Side-chain changes in a minibinder against a Nif11 domain-containing protein

The target is a Nif11 domain-containing protein from a Bdellovibrionales bacterium.

Target sequence: MESQSQEQNLSPSPFAVQDFYSELATRVSGYNAKLILDMALIEVGFDFTEVSAEEKKLNCDEAKNLCLELIKQGGPAFQVGKNLYHQIQ

Starting binder sequence: SLEELVRRLFAYLRSVAKFAPKDERRRIERFLEEGASSSTYERVRAAVRDGRADKLPLRDESGRVVASVRFSNPMLAKLVHKKLRRLIREQQ

Computed backbone of the complex, before any changes:
């Protein structure tokens, strides 16, 4: 139990960047999902210029911030950000 | 370095092209092919150096517009401009 306790939000989340892409791609084209996600990654401060980001694992703070940015963008991104945010908590 | 930052922008565009529909992929690939020329690469460097990312029509050595092919997806255009602004800040 204690090893699963709510430590600081720096612990690993269940999500990689690819999970956010996959959720966006159920709602929009794969191309638009890529662009939406990359814009959100830029806004939260990620360096996305290296093309290996898909498998990057996110700590809880990173995943939360990405969800909040998607919520801010609205539209299909809102629903993705809302749904995944609940799973981090 | 400036050269590495510009190469990272071009590498990003190459990765995006894989997701793009045919017409947009062709536009991205043309920009990348023109960017392999020294004149296009130098104009991107100059734009970053001069802080002019939001007004960048890329031109060859003769001054002819070589990147007038606009990205047809406005979100891609915003991403390119955001990345150019970041490159400008990193040079300062």
């Amino acid at each position: 139990m204690e090893s699963q306790s709510q430590e600081q939000n720096l612990s690993p989340s269940p999500f990689a960047v690819q999970d956010f892409y996959s959720e966006l791609a159920t709602r929009v084209s794969g191309y638009n999902a890529k662009l939406i996600l990359d814009m959100a990654l830029i806004e939260v401060g990620f360096d996305f210029t290296e093309v290996s980001a898909e498998e990057k694992k996110l700590n809880c703070d990173e995943a939360k911030n990405l969800c909040l940015e998607l919520i801010k963008q609205g539209g299909p991104a809102f629903q993705v950000g809302k749904n995944l945010y609940h799973q981090i908590q | 370095s400036l050269e590495e930052l510009v190469r990272r922008l071009f590498a990003y565009l190459r990765s995006v092209a894989k997701f793009a529909p045919k017409d947009e992929r062709r536009r991205i690939e043309r920009f990348l092919e023109e960017g392999a020329s020294s004149s296009t690469y130098e104009r991107v460097r100059a734009a970053v150096r001069d802080g002019r990312a939001d007004k960048l029509p890329l031109r060859d050595e003769s001054g002819r517009v070589v990147a007038s092919v606009r990205f047809s997806n406005p979100m891609l255009a915003k991403l390119v401009h955001k990345k150019l602004r970041r490159l400008i800040r990193e040079q300062q």

All structures and binding effects here are model predictions, and experiments might show otherwise.

Trial 1 applies p.Tyr12Trp + p.Val16Asn + p.Glu24Ala to the template, the best binder so far and initially the starting design, and predicted binding is greatly reduced. In the template, Tyr12 on helix 1 hydrogen-bonds to target Asp38 and rests against target Phe48, while Glu24 on helix 2 hydrogen-bonds to target Tyr31. Both bonding groups are replaced, and binder position 16 turns polar beside target Leu35. The variant has no reliable modelled pose, so any of these could be responsible.

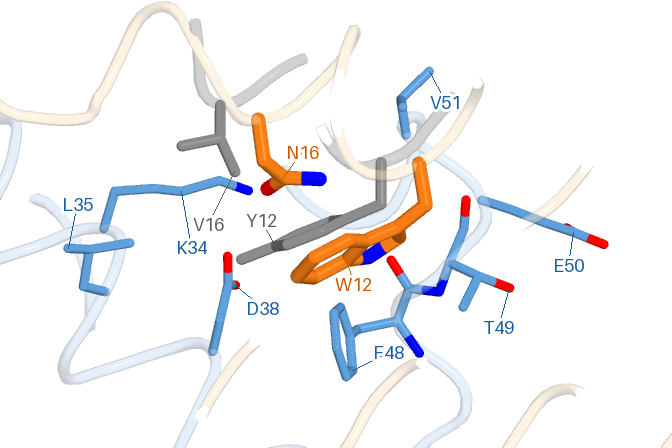
Changes p.Tyr12Trp + p.Val16Asn are laid onto the template pose near target Lys34, Leu35, Asp38 and Phe48, with old side chains gray, new ones orange and target residues blue. Here and below, any dashes link polar atoms that lie close in one sampled model; a bond that most other predictions lack is treated as absent in the text.

Trial 2, p.Arg8Gln + p.Ala11Asn + p.Val16Leu + p.Ile28Val, is computed to be strongly unfavorable. Binder Arg8 forms a salt bridge with target Asp47, which neutral glutamine cannot reproduce. Binder Val16 only grazes target Tyr31, Lys34, Leu35 and Asp38, yet a longer leucine might crowd them. Both ideas are inferences, as the variant cannot be placed with confidence.

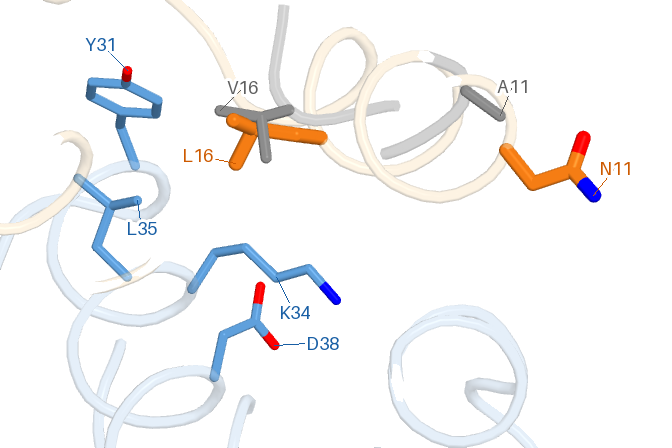
Changes p.Val16Leu + p.Ala11Asn are shown with target Tyr31, Lys34, Leu35 and Asp38.

In trial 3, the p.Arg8Lys + p.Val16Pro + p.Phe19Met variant is predicted to bind much more weakly. The template's Phe19 lies against target Tyr21, Tyr31 and Lys34, and methionine offers these no flat ring. Lysine keeps the charge at position 8, but proline lacks a backbone amide hydrogen and may distort helix 1. No dependable pose emerges.

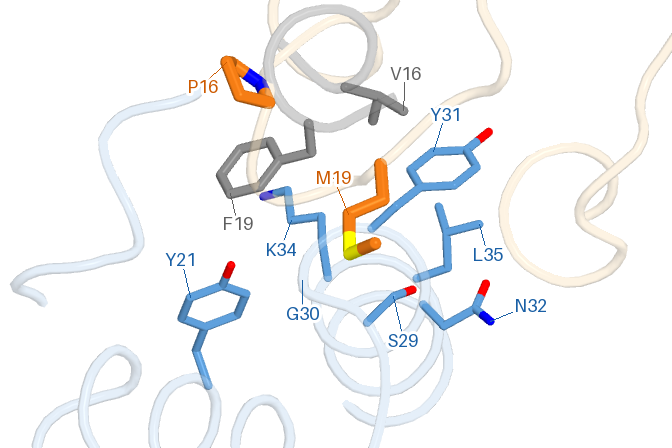
Changes p.Phe19Met + p.Val16Pro are laid onto the template pose near target Tyr21, Tyr31, Lys34 and Leu35.

Trial 4, p.Phe19Leu + p.Ala20Met + p.Leu76Gln + p.Leu79Ile, is far inferior by the score. On binder helix 4, Leu76 and Leu79 both cover target Leu35, and Leu79 extends to target Met39 and Ile42. Polar glutamine probably suits this hydrophobic strip poorly, although the ring at binder position 19 also disappears and the new contacts are uncertain.

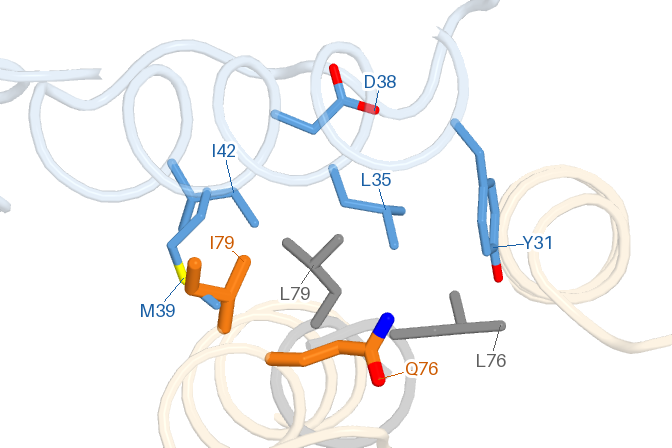
Changes p.Leu79Ile + p.Leu76Gln are overlaid on the template pose beside target Leu35, Asp38, Met39 and Ile42.

With p.Ala11Ile + p.Phe19Trp + p.Pro21Ile in trial 5, predicted binding is reduced. Binder Trp19 still meets target Tyr21 and Lys34, but neither it nor Ile21 keeps its predecessor's contact with target Tyr31. Binder Ile11 adds no lasting contact, and Arg8 loses its packing against target Thr49. Poorer enclosure of target Tyr31 is a plausible cause.

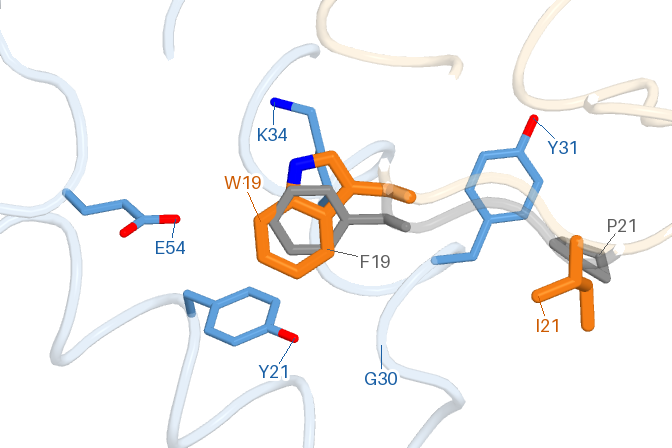
Changes p.Phe19Trp + p.Pro21Ile are shown with target Tyr21, Tyr31 and Lys34.

Trial 6, p.Glu3Ser + p.Glu4Pro + p.Tyr12Phe + p.Met75Arg, is computed to be highly unfavorable. Binder Met75 lies on target Leu35 and Ile36, a nonpolar patch where arginine's charge could be costly. Binder Phe12 lacks the hydroxyl that bonds to target Asp38. Positions 3 and 4 make no regular contact in the template, though proline could disturb their helix. There is no trustworthy pose to separate these effects.

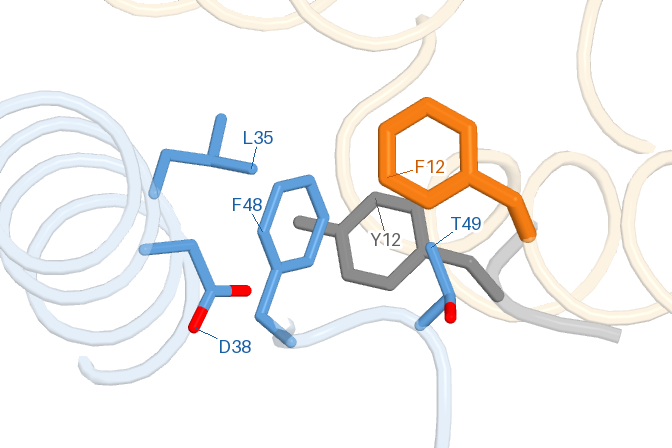
The change p.Tyr12Phe is laid onto the template pose near target Leu35, Asp38 and Phe48.

Trial 7 combines p.Tyr12Leu + p.Phe19Tyr + p.Ile28Val and is predicted to bind far more weakly. Binder position 12 gives up its ring and hydroxyl beside target Asp38 and Phe48, position 19 gains a hydroxyl, and position 28, only brushing target Tyr31, shrinks. The variant's placement is unresolved, and the old contacts do not reveal which change matters.

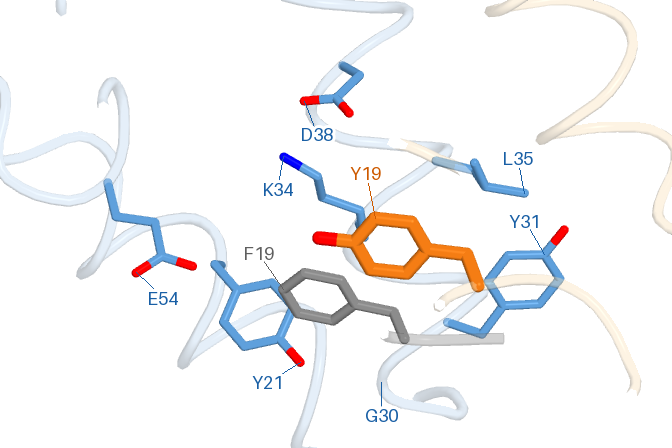
The change p.Phe19Tyr is overlaid on the template pose among target Tyr21, Tyr31, Lys34 and Glu54.

For trial 8, p.Ala11Leu + p.Glu24Asp + p.Ile28Glu + p.Leu76Asp, predicted binding is sharply reduced. Binder Asp76 would put a carboxylate where leucine covers target Leu35, and removing water from a charge is expensive. The shorter binder Asp24 may also fail to reach target Tyr31. Neither inference can be checked against a reliable pose.

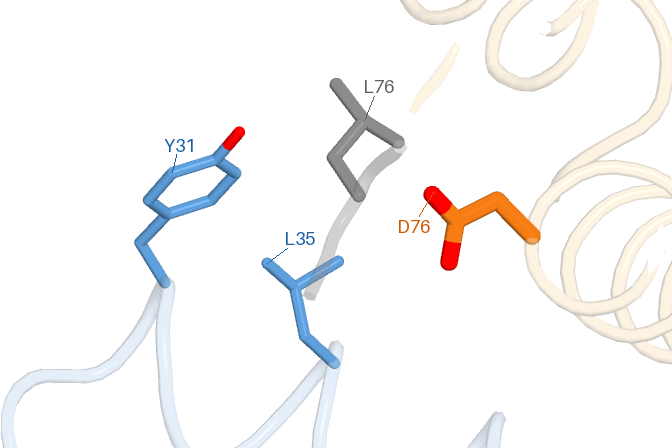
The change p.Leu76Asp is laid onto the template pose beside target Tyr31 and Leu35.

Trial 9, p.Tyr12Leu + p.Val16Ile + p.Phe19Gln, is markedly inferior by the score. Binder helix 1 loses the ring facing target Phe48 and the ring facing target Tyr21 and Tyr31. A flexible amide is probably a poor partner for those tyrosines, but the pose is uncertain and the changes cannot be separated.

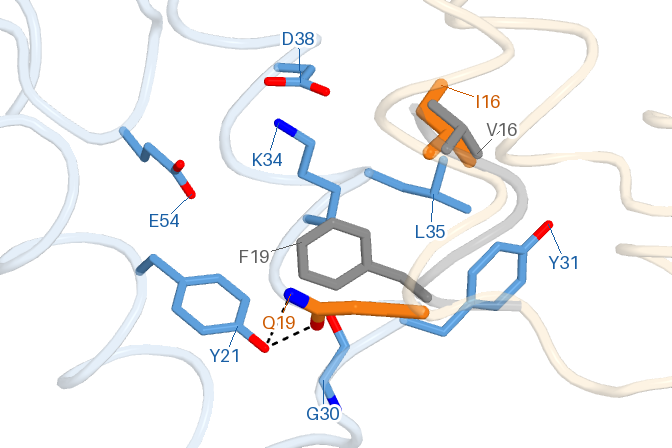
Changes p.Phe19Gln + p.Val16Ile are shown with target Tyr21, Tyr31, Lys34 and Leu35.

In trial 10, p.Phe19Glu + p.Met75Leu + p.Arg86Leu is computed to be unfavorable. Binder Glu19 retains contact with target Lys34 but loses Tyr21 and Tyr31, and binder Leu86 cannot make arginine's hydrogen bond to the backbone of target Ile42. Meanwhile, binder Leu75 keeps target Leu35 and Ile36 and adds Asn32, and binder Val16 settles against target Tyr31. The losses appear to outweigh the gains, and the starting design remains the template.

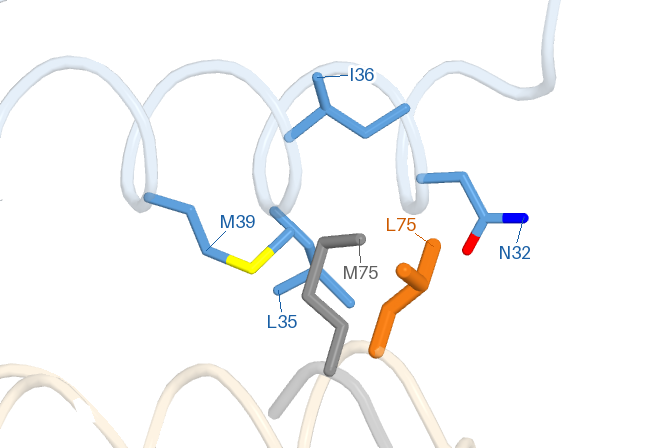
The change p.Met75Leu is shown with target Asn32, Leu35, Ile36 and Met39.

Trial 11 combines p.Phe19Tyr + p.Phe71Gln + p.Leu79Val and is predicted to bind more tightly. Binder Tyr19 preserves the ring contacts with target Tyr21, Tyr31 and Lys34 and adds a hydrogen bond to target Glu54. The smaller binder Val79 keeps target Leu35 and Met39 but releases Asp38 and Ile42, the latter now met by binder Lys82. Position 71 has no persistent contact before or after.

Elsewhere, target Tyr31 gains packing from binder Val16 and loses it from Asn73, and binder Arg8 loses its salt bridge. The new hydrogen bond is an attractive explanation, but Tyr19 also appears in trial 7, so the accompanying changes matter. All three changes pass into the template.

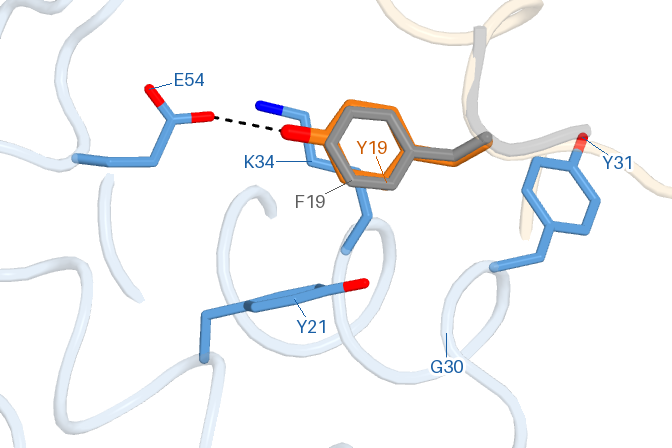
The change p.Phe19Tyr is shown with target Tyr21, Tyr31, Lys34 and Glu54.

With p.Pro21Glu + p.Leu76Val + p.Val79Ser + p.Arg86Lys in trial 12, predicted binding is greatly reduced. A shorter Val76 and polar Ser79 would thin the binder's hydrophobic cover over target Leu35 and Met39. Also replaced are binder Pro21, against target Tyr31, and binder Arg86, now bonded to the backbone of target Gly45. Lost packing is a reasonable guess, though no firm pose is obtained.

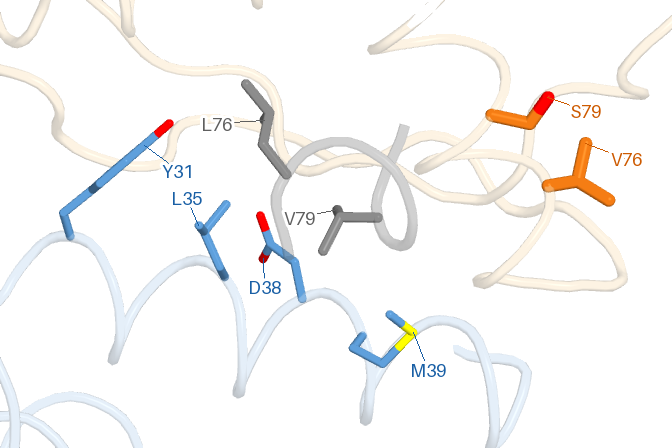
Changes p.Val79Ser + p.Leu76Val are laid onto the template pose near target Leu35 and Met39.

Trial 13, p.Tyr12Arg + p.Tyr19Phe + p.Glu90Ser, is far inferior by the score. Replacing binder Glu90 should ease repulsion from nearby target Asp47. However, binder Phe19 cannot hydrogen-bond to target Glu54, and binder Arg12 brings a charge to a site bordered by target Phe48 as well as Asp38. The binding geometry is undetermined, and any electrostatic benefit seems insufficient.

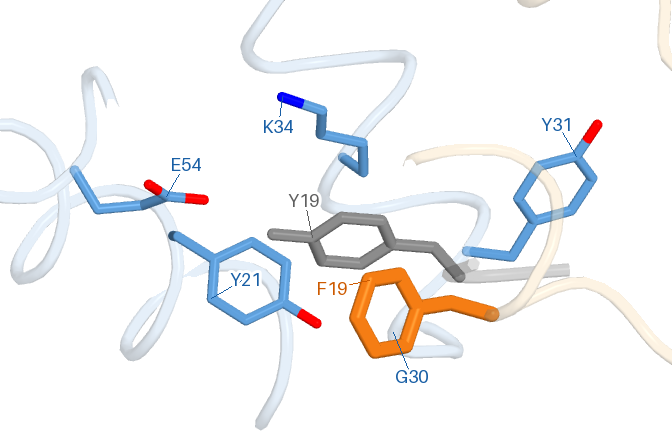
The change p.Tyr19Phe is overlaid on the template pose among target Tyr21, Tyr31, Lys34 and Glu54.

In trial 14, the p.Tyr19Phe + p.Ala20Ile + p.Leu76Glu variant is predicted to bind much more weakly. Besides removing the hydroxyl that reaches target Glu54, it enlarges the binder's loop alanine against target Tyr31 and sets a charge beside target Leu35. Crowding and charge burial may both contribute, but the variant has no convincing pose.

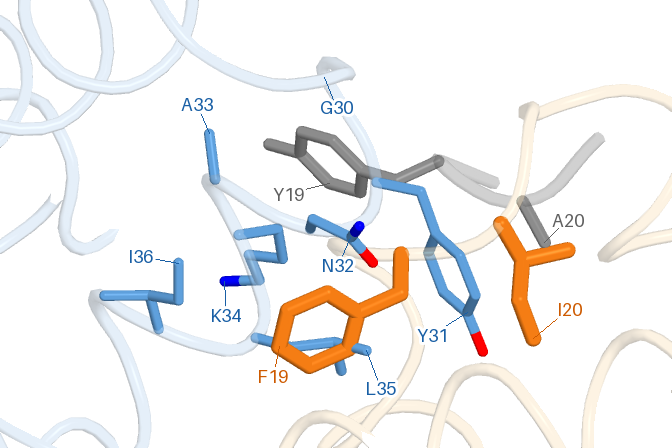
Changes p.Tyr19Phe + p.Ala20Ile are laid onto the template pose near target Gly30, Tyr31, Asn32 and Lys34.

Trial 15, p.Pro21Leu + p.Asn73Leu + p.Glu90Asn, is computed to be strongly unfavorable. From separate binder loops, Pro21 rests on target Tyr31 and Asn73 skims it. Leucines might reshape these loops, and removing the like charge near target Asp47 again fails to compensate. With the pose in doubt, these modest contacts do not explain so large a loss.

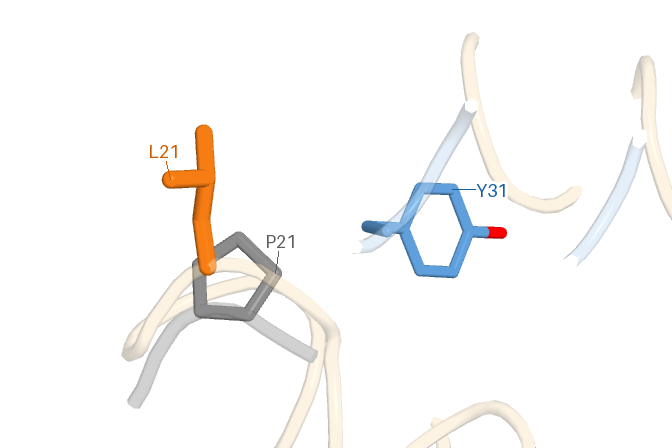
The change p.Pro21Leu is shown with target Tyr31.

For trial 16, p.Tyr12Arg + p.Tyr19Trp + p.Glu24Ala + p.Leu76Phe, predicted binding is severely reduced. The binder groups that hydrogen-bond to target Asp38, Glu54 and Tyr31 are all replaced, and a bulky ring is introduced beside target Leu35. Tryptophan may again miss target Tyr31, as in trial 5, although this variant cannot be positioned reliably.

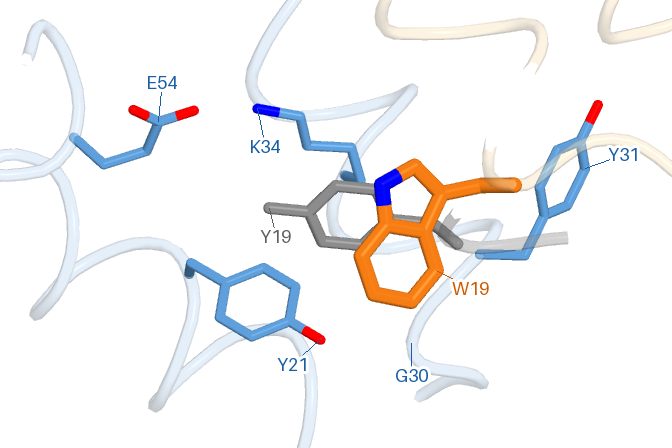
The change p.Tyr19Trp is shown with target Tyr21, Tyr31, Lys34 and Glu54.

With p.Tyr12Leu + p.Ser37Arg + p.Met75Leu + p.Lys83Leu in trial 17, predicted binding is improved. Binder Leu12 keeps contact with target Phe48 while giving up Asp38, so that hydrogen bond is dispensable here. Binder Ser15 gains a hydrogen bond to target Lys34, and binder Val16 now presses against target Lys34 and Leu35, perhaps because helix 1 sits differently. Binder Leu75 again adds target Asn32 to its contacts. Binder Leu83 meets target Ile42 as lysine did, but with a wholly nonpolar side chain.

Binder position 37 still makes no lasting contact, and Arg86 loses its bond to the backbone of target Gly45. Since Leu12 and Leu75 also occur in earlier, inferior variants, the credit belongs to the combination, and all four changes are kept.

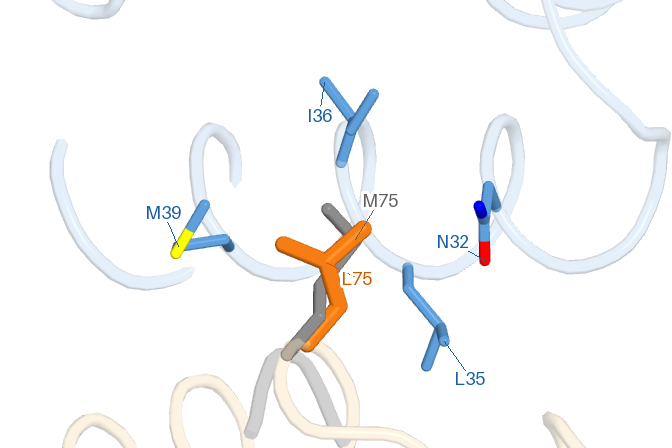
The change p.Met75Leu is shown beside target Asn32, Leu35, Ile36 and Met39.

The best design overall comes from trial 17 and carries p.Tyr12Leu + p.Phe19Tyr + p.Ser37Arg + p.Phe71Gln + p.Met75Leu + p.Leu79Val + p.Lys83Leu. It is predicted to bind far more tightly than the starting design, with a confidently modelled interface.

Final binder sequence: SLEELVRRLFALLRSVAKYAPKDERRRIERFLEEGARSSTYERVRAAVRDGRADKLPLRDESGRVVASVRQSNPLLAKVVHKLLRRLIREQQ

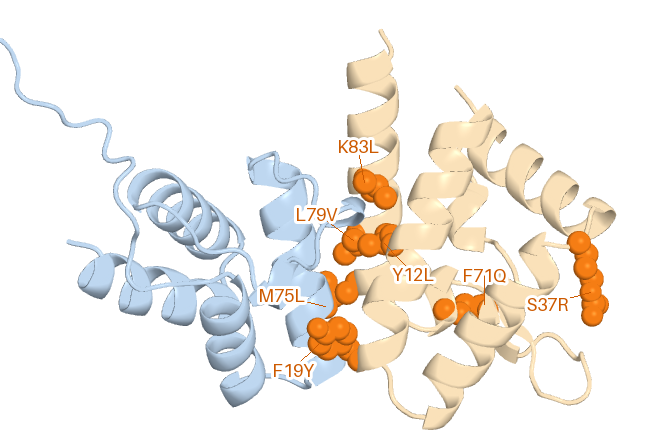
The whole final complex is shown with the target pale blue, the binder pale orange and side chains that differ from the start as orange spheres.

The predictions favor a binder that surrounds target Tyr31 and covers the adjoining hydrophobic strip. Around Tyr31, they favor binder Val16, Ala20, Pro21, Glu24 and Asn73, together with a tyrosine at position 19 whose ring also meets target Tyr21 and Lys34 and whose hydroxyl can reach target Glu54. Along target Leu35, Ile36, Met39 and Ile42, they favor aliphatic side chains at binder positions 75, 76, 79 and 83, while leucine at position 12 can serve target Phe48. Polar links complete the interface: binder Ser15 to target Lys34, binder Asn73 to target Asn32, binder Lys82 in a salt bridge with target Glu43, and binder Arg86 to the target backbone at Ile42 and Glu43.

The predictions disfavor binders with tryptophan or a nonaromatic residue at position 19, polar or charged residues at 75, 76 or 79, proline in helix 1, or replacements for Ala20 and Pro21. Because every trial alters several residues, these preferences are inferred from combinations and may not hold for each change alone.